User: A tyrosine in a loop marks this site, which is otherwise mostly helical, on a TetR/AcrR family transcriptional regulator C-terminal domain-containing protein from Lactobacillaceae. The binder is a nanobody, numbered sequentially rather than by an antibody scheme.

Target: MKDYRYPDDLDKEIAAFFEFSAEQGEAYDRITVSAGDSSYTGIRREMINEVMHKTWGQSPSFNLMSDWQKQVLFTFVESTGLDIYRAWVLSDKKEPLEQVIKQAQSLMTGGIK

Starting nanobody: QVKLQESGGGLVQPGGSLRLSCASSVPVSSLGITGWYRQAPGKQRELVAGILSKGLTLYADSVKGRFTISRDDAKNTVFLQMNSLTTEDTAVYYCNALSAERYRLPEYWGQGTQVTVSS

Folding the sequences together gives this model.
């Protein structure tokens, strides 16, 4: 694999994703846990596109990457982060959000390197 | 048992505007997502716009900047303001709601209202 540098602020964008998601309320949460139901694919896609736009849209480091690298990073962070959020919702949010964010940051950035 | 009633469809010239209304038999603030889909002849039904209970709005790329979804909780009504209409917007528009329940998102549909854009 070629040696490409990923954004230094990846941890901040991961945290922003979880924080923004947790602010959206019960309807957002119910759609995230219904992700395997094809009836909600369009709504879920538009929700996630909006979240990614609000959290990643102005990162200068991200915007300097090649189109393919951007696509790979978005796919990895978006899908993995959303699945972790879903798991938290399904657990009735037993763990504090701060701890969920720290674990997600550790696993997602450690896996990219 | 949620009933949705659309109104405001009709014939309009290109460049014109229309405002669709969707009256709900229950408070719209109690519905998880309320919104609009449309279906043109020979095409699949597609999402146009949605509004979540906390106010997050969603738009299909084809309508961003031209359409605005809003909600009036006192009237139990969701609106779709459609500006700068083109013939590509001709379709039957359906109000849709997803109610947040414990293990489910029950879905409700209106009967639809025709929007026709032609000169």
């Amino acid at each position: 694999m070629k040696d490409y540098r990923y954004p230094d602020d990846l941890d901040k964008e991961i945290a922003a994703f979880f924080e923004f998601s947790a602010e959206q309320g019960e309807a957002y949460d119910r759609i995230t846990v219904s992700a395997g139901d094809s009836s909600y694919t369009g709504i879920r896609r538009e929700m996630i596109n909006e979240v990614m736009h609000k959290t990643w849209g102005q990162s200068p480091s991200f915007n300097l990457m090649s189109d393919w690298q951007k696509q790979v990073l978005f796919t990895f962070v978006e899908s993995t982060g959303l699945d972790i959020y879903r798991a938290w919702v399904l657990s009735d949010k037993k763990e504090p959000l701060e701890q969920v964010i720290k674990q997600a940051q550790s696993l997602m950035t450690g896996g990219i390197k | 048992q949620v009933k949705l009633q659309e109104s405001g469809g009709g014939l309009v010239q290109p460049g014109g505007s229309l405002r669709l209304s969707c009256a709900s038999s229950v408070p719209v603030s109690s519905l998880g997502i309320t919104g609009w889909y449309r279906q043109a002849p020979g095409k699949q039904r597609e999402l146009v716009a949605g509004i979540l209970s906390k106010g997050l709005t969603l738009y299909a790329d084809s309508v961003k900047g031209r359409f605005t979804i809003s909600r009036d909780d006192a009237k139990n009504t969701v609106f779709l303001q459609m500006n700068s209409l083109t013939t590509e917007d001709t379709a039957v528009y359906y109000c849709n709601a997803l109610s947040a329940e414990r293990y489910r998102l029950p879905e409700y549909w209106g009967q639809g209202t025709q929007v026709t854009v032609s000169s």

Where do they meet?

Model: All structures and binding outcomes here are computed estimates, and none has been measured. The nanobody's CDR3 meets that tyrosine, Tyr40, along with target Glu26 and Arg30. CDR1 touches target Ile31, CDR2 lies against Phe20, Gln24, Tyr28, Glu46 and Met47, and framework Leu47 reaches target Ile43 and Glu46. Every mutation is in the nanobody and is judged against the incumbent, the best design so far.

User: I33F changes the CDR1 residue touching target Ile31. Y103R and E107M change CDR3 residues with no steady contact. Would this variant improve on the start?

Model: Yes, it is a predicted improvement and becomes the incumbent. Phe33 meets target Ile43, Arg103 grazes Arg30, and Met107 rests against Ser39 and Tyr40. Nanobody Leu98 picks up Ile31, while Ala100 loses Glu26. Added nonpolar contact may help, but the mutations share the credit.

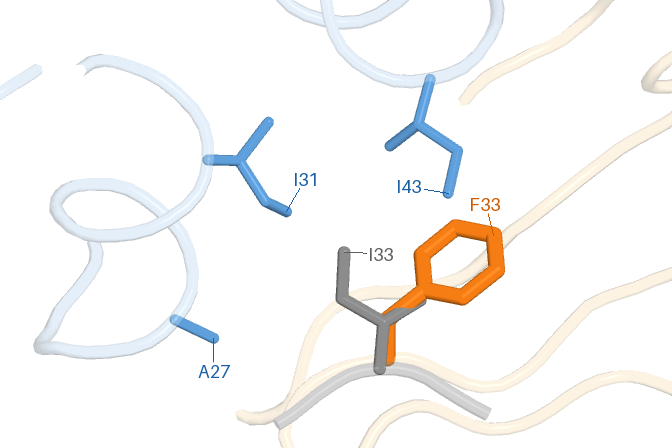
I33F near target Ala27, Ile31 and Ile43, with the old side chain gray, the new one orange and target residues blue. Dashes in these pictures mark polar contacts in a single prediction; the text goes by what most predictions agree on, which may be fewer bonds.

User: In CDR2, Leu56 touches target Phe20, Gln24, Tyr28 and Glu50. In CDR3, Leu105 touches Arg30 and Tyr40, with a backbone hydrogen bond to the latter. Say whether L56Q with L105F raises binding.

Model: It doesn't; predicted binding falls sharply, and no reliable pose emerges. A polar amide may suit the aromatic patch poorly, or the new ring may crowd Tyr40.

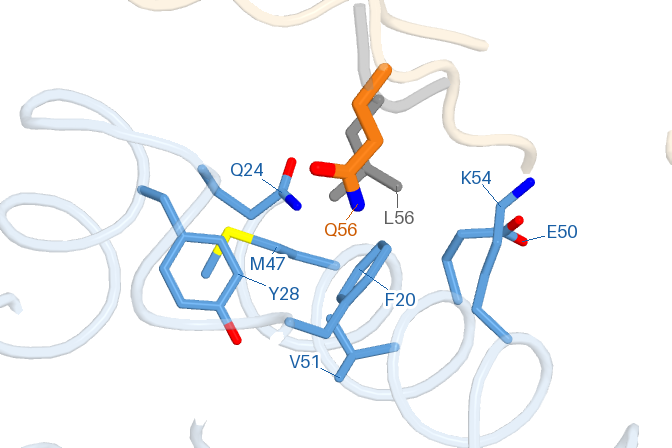
L56Q, laid onto the earlier pose, near target Phe20, Gln24, Tyr28 and Glu50.

User: L58V shortens a CDR2 residue lying against target Glu46 and Met47, and L105Y changes the leucine at Arg30 and Tyr40. Is the pair beneficial?

Model: No, it is predicted to be detrimental. Val58 keeps both partners, but Tyr105 retains only Arg30. Losing Tyr40 seems the likelier cost, despite a new hydrogen bond from nanobody Tyr37 to the target's Ser39 backbone.

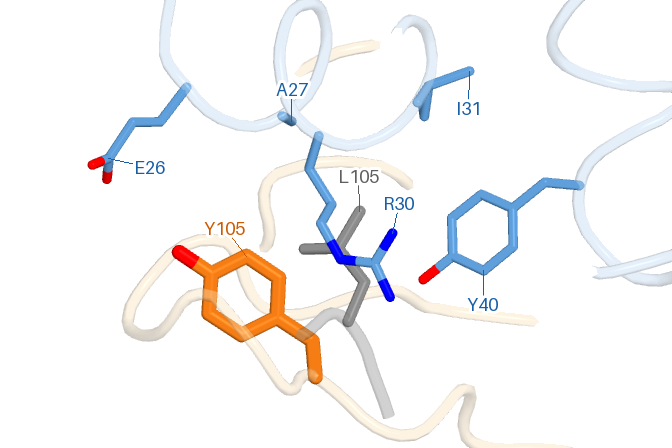
L105Y near target Arg30, Ile31 and Tyr40.

User: Arg103 only grazes target Arg30. Would reverting it with R103Y improve on the incumbent?

Model: No, it is a predicted setback. Tyrosine grazes Arg30 too, so the contacts don't explain why arginine is preferred.

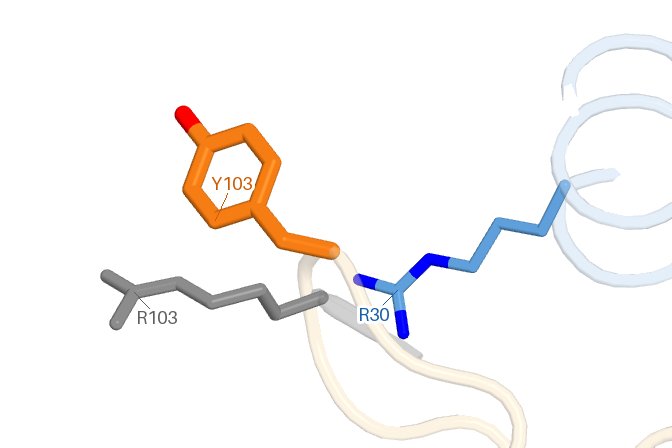
R103Y near target Arg30.

User: CDR2's Leu52 touches target Tyr28, and CDR3's Leu98 touches Ile31 and Tyr40. Do L52N and L98G together raise binding?

Model: They don't; expected binding drops steeply, and the placement becomes uncertain. Both remove nonpolar surface that probably helps seat the loops.

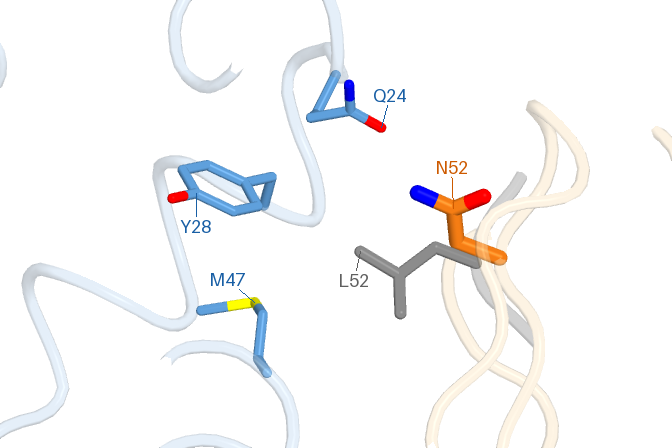
L52N, laid onto the earlier pose, near target Gln24, Tyr28 and Met47.

User: Ser53 in CDR2 brushes target Ala27. Can S53L be regarded as beneficial?

Model: No, it is modelled as detrimental. Leu53 finds no steady partner, and neighboring Leu56 loses target Tyr28, although nanobody Tyr37 bonds to the Ser39 backbone. The extra bulk may shift CDR2.

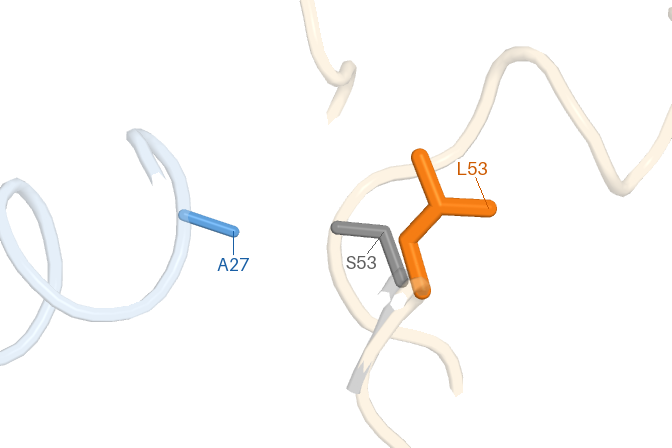
S53L near target Ala27.

User: Ala100 in CDR3 has no steady contact. Would swapping in the A100I variant improve our hit?

Model: Yes, it is a predicted improvement and the new incumbent. Ile100 reaches target Glu26, Ala27 and Arg30. Even charged residues have nonpolar stems, and isoleucine is probably long enough to settle against them.

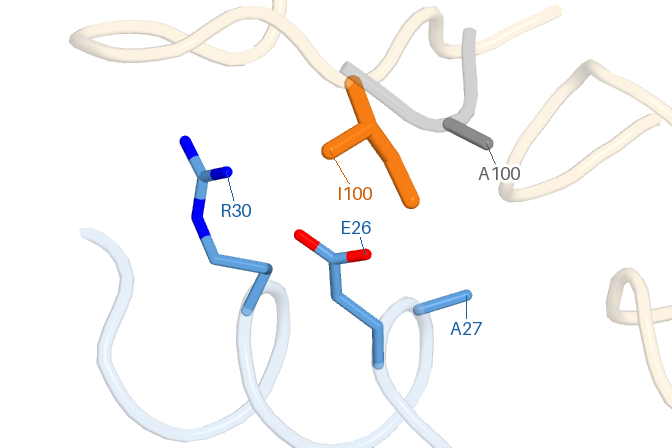
A100I near target Glu26, Ala27 and Arg30.

User: Leu52 now touches target Tyr28 and Met47, Leu105 touches Arg30, Ile31 and Tyr40, and Met107 touches Ser39 and Tyr40. Say whether L52D, L105I and M107E raise binding.

Model: They don't; predicted binding is far lower, with no dependable pose. Placing acids against largely nonpolar surfaces may be costly, though the reshaped side chain at 105 could also contribute.

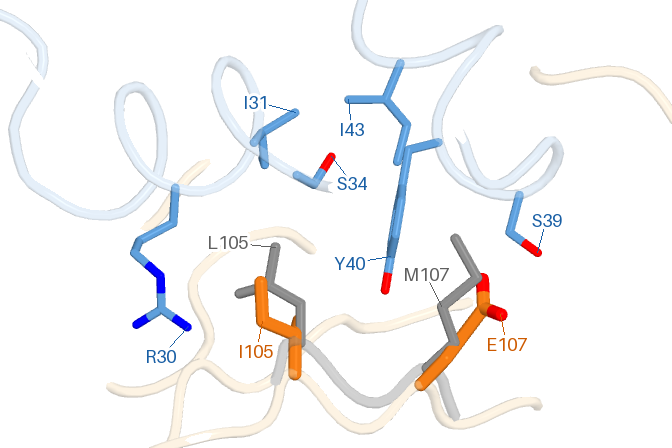
L105I and M107E, laid onto the earlier pose, near target Arg30, Ile31, Ser39 and Tyr40.

User: G32L enlarges a CDR1 glycine that brushes target Ala27. With it, I100A reverts the residue at Glu26, Ala27 and Arg30, and M107E the one at Ser39 and Tyr40. Is that beneficial?

Model: No, it is predicted to be highly detrimental. Leu32 takes over Ile100's partners, while Ala100 only skims Arg30. Glu107 hydrogen-bonds to Ser39 but loses Tyr40, and nanobody Leu98 gains Ile43. Covering the patch from CDR1 apparently cannot offset the reversions, or brings its own strain.

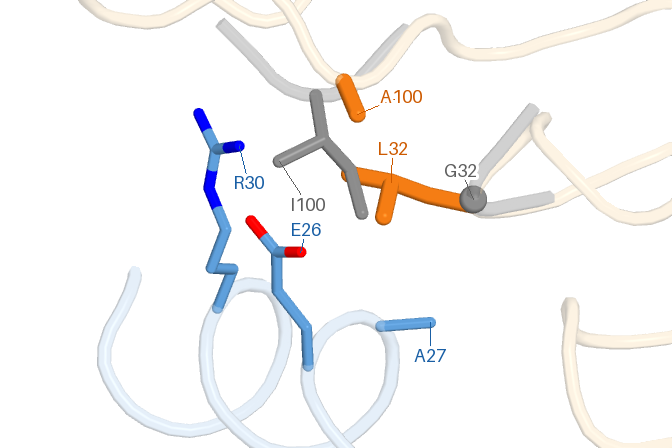
G32L and I100A near target Glu26, Ala27 and Arg30.

User: L56N changes the leucine now at target Phe20 and Glu50, I100V trims the residue at Glu26, Ala27 and Arg30, and L105I reshapes the one at Arg30, Ile31 and Tyr40. Would this improve on the incumbent?

Model: No, it is a large predicted setback, without a trustworthy pose. Again a polar residue faces Phe20, but position 105 again changes too, so the cause stays open.

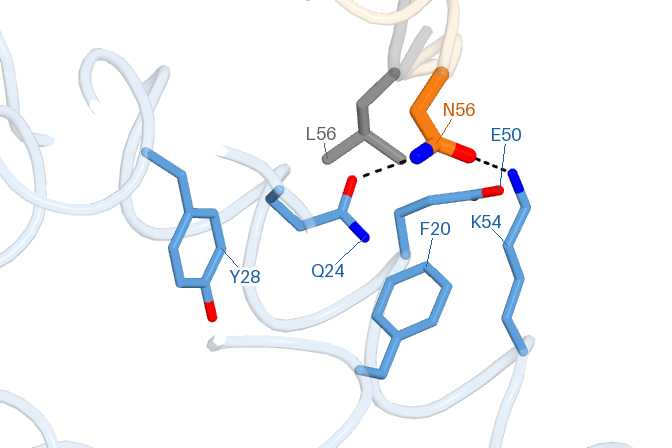
L56N near target Phe20, Tyr28 and Glu50.

User: CDR2's Thr57 skims target Glu50, CDR3's Arg104 skims Arg30, and Leu98 touches Ile31 and Tyr40. Do T57R, L98E and R104K raise binding?

Model: They don't; computed binding falls a long way. Arg57 still skims Glu50, and Lys104 has no steady partner. Glu98 forms a salt bridge with Arg30 and a hydrogen bond to Tyr40, but leaves Ile31. Nanobody Ser99 gains a backbone bond to Arg30, yet Ile100 loses Glu26 and Ala27, and Leu105 loses its bond to Tyr40. The polar gains probably cannot repay the disturbed packing.

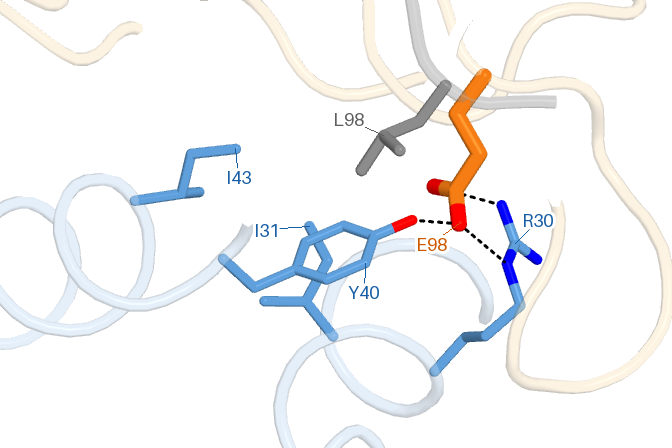
L98E near target Arg30, Ile31, Tyr40 and Ile43.

User: Arg102 in CDR3 lightly touches target Arg30. Is R102D beneficial?

Model: No, it is predicted to be detrimental. Asp102 and Ile100 gain backbone hydrogen bonds to Arg30, while nanobody Glu101 loses its own. No salt bridge appears despite the opposite charges, and the contacts leave the decline unexplained.

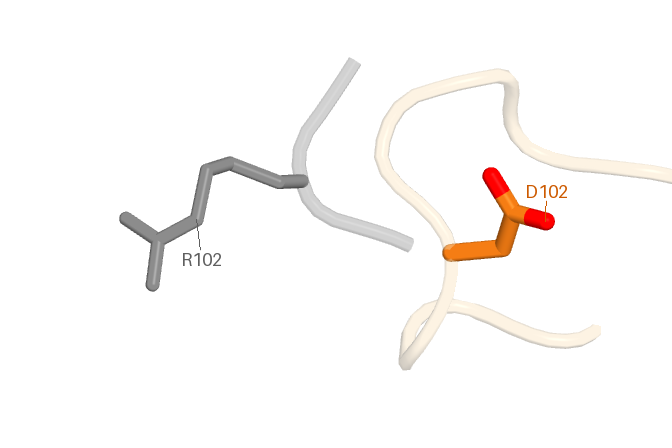
R102D, with the old binder laid onto the new pose and no target residue close enough to draw.

User: Phe33 touches target Ile43, Leu52 touches Tyr28 and Met47, and Leu105 touches Arg30, Ile31 and Tyr40. Would F33L, L52I and L105I improve our hit?

Model: No, the predicted setback is severe, and the pose is unresolved. All three stay hydrophobic, which suggests that shape matters too, though no single mutation can be blamed.

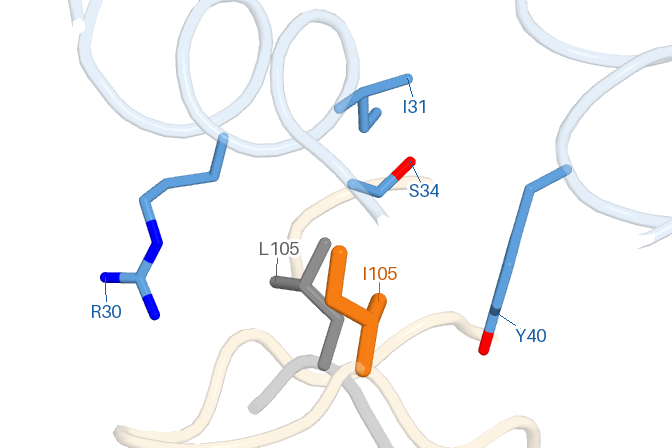
L105I near target Arg30, Ile31, Ser34 and Tyr40.

User: Say whether L98G alone, removing the side chain at target Ile31 and Tyr40, raises binding.

Model: It doesn't; it greatly lowers predicted binding. Gly98 makes no steady contact, probably leaving a gap and loosening CDR3. This mutation could by itself account for the earlier loss with L52N.

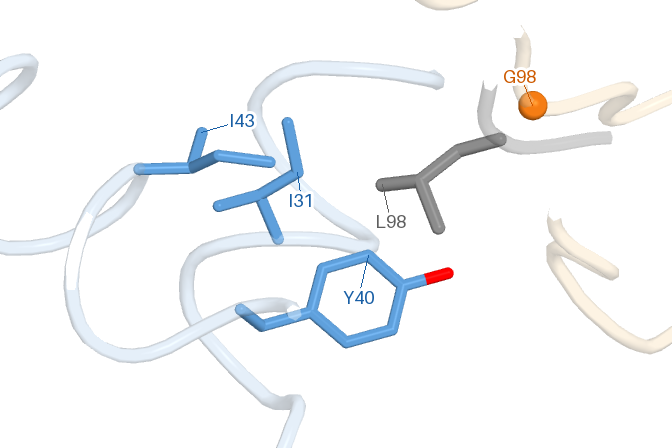
L98G near target Ile31, Tyr40 and Ile43.

User: L56P changes the leucine at target Phe20 and Glu50, and R102G the arginine brushing Arg30. Can they be regarded as beneficial?

Model: No, they are modelled as strongly detrimental. Pro56 loses both partners and merely grazes Gln24. Gly102 makes a backbone bond to Arg30 as nanobody Glu101 loses one. Uncovering Phe20 is a plausible cost, and both mutations may alter loop shape.

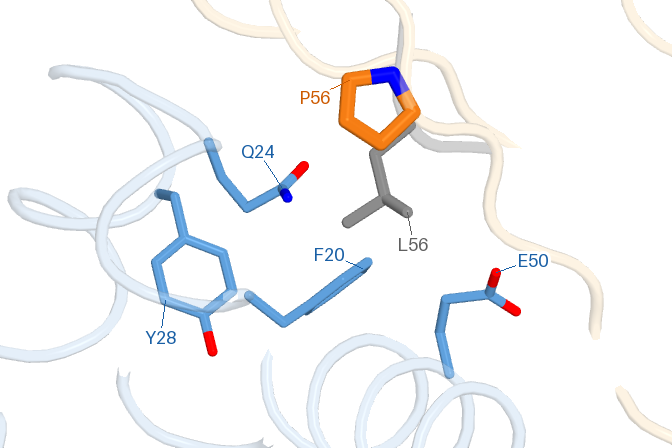
L56P near target Phe20, Gln24 and Glu50.

User: L98V shortens the leucine at target Ile31 and Tyr40, and P106Y replaces a CDR3 proline with no steady contact. Would this variant improve on the incumbent?

Model: Yes, it is a predicted improvement and takes over. Val98 keeps Tyr40 but not Ile31, Tyr106 brushes Tyr40, and Arg103 gains a salt bridge with target Asp92. The backbone bonds from Glu101 to Arg30 and Leu105 to Tyr40 disappear. CDR3 may settle differently, but neither mutation can be credited alone.

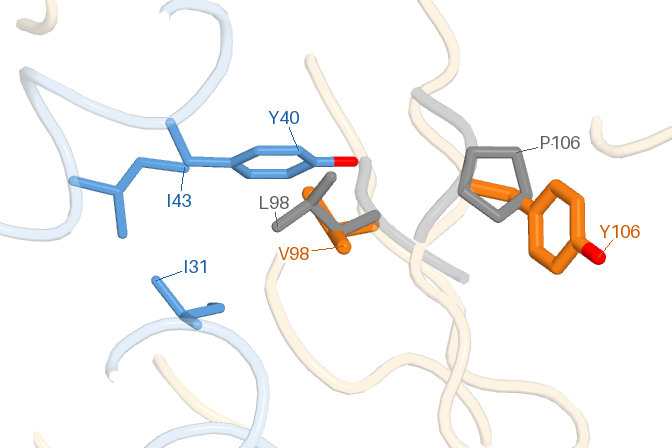
L98V and P106Y near target Ile31, Tyr40 and Ile43.

User: Which design is best overall?

Model: That variant, which carries I33F, L98V, A100I, Y103R, P106Y and E107M. It is predicted to bind far better than the start, with a confidently modelled interface.

Final nanobody: QVKLQESGGGLVQPGGSLRLSCASSVPVSSLGFTGWYRQAPGKQRELVAGILSKGLTLYADSVKGRFTISRDDAKNTVFLQMNSLTTEDTAVYYCNAVSIERRRLYMYWGQGTQVTVSS

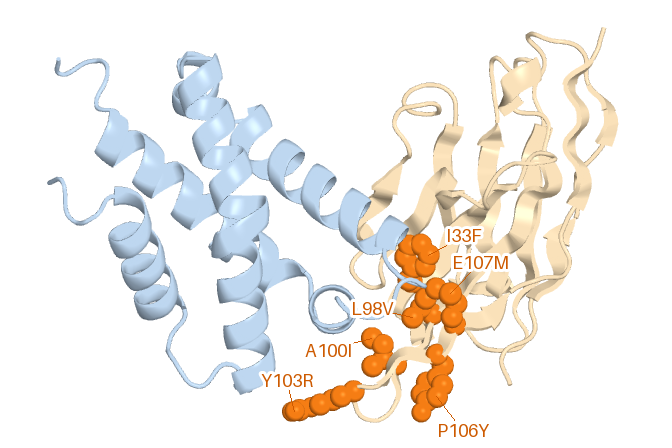
The whole final complex, with the target pale blue, the nanobody pale orange and the side chains that differ from the start as orange spheres.

User: What does this target want from a binder?

Model: The predictions favor nonpolar side chains around target Tyr40: valine or leucine at nanobody position 98, leucine at 105 and methionine at 107, possibly helped by tyrosine at 106. They favor isoleucine at 100 against target Glu26, Ala27 and Arg30, and arginine at 103, within reach of Asp92. Nanobody Phe33 and Leu47 cover target Ile43, while leucines 52, 56 and 58 cover Tyr28, Phe20 and Met47.

They disfavor glycine at 98, leucine at 53, aspartate at 102 and tyrosine at 103, each tried alone. Every variant replacing Leu52, Leu56 or Leu105 also fares worse, though always with other mutations present. Avoid trading close nonpolar contact for hydrogen bonds or salt bridges, since in these models such exchanges don't reliably pay.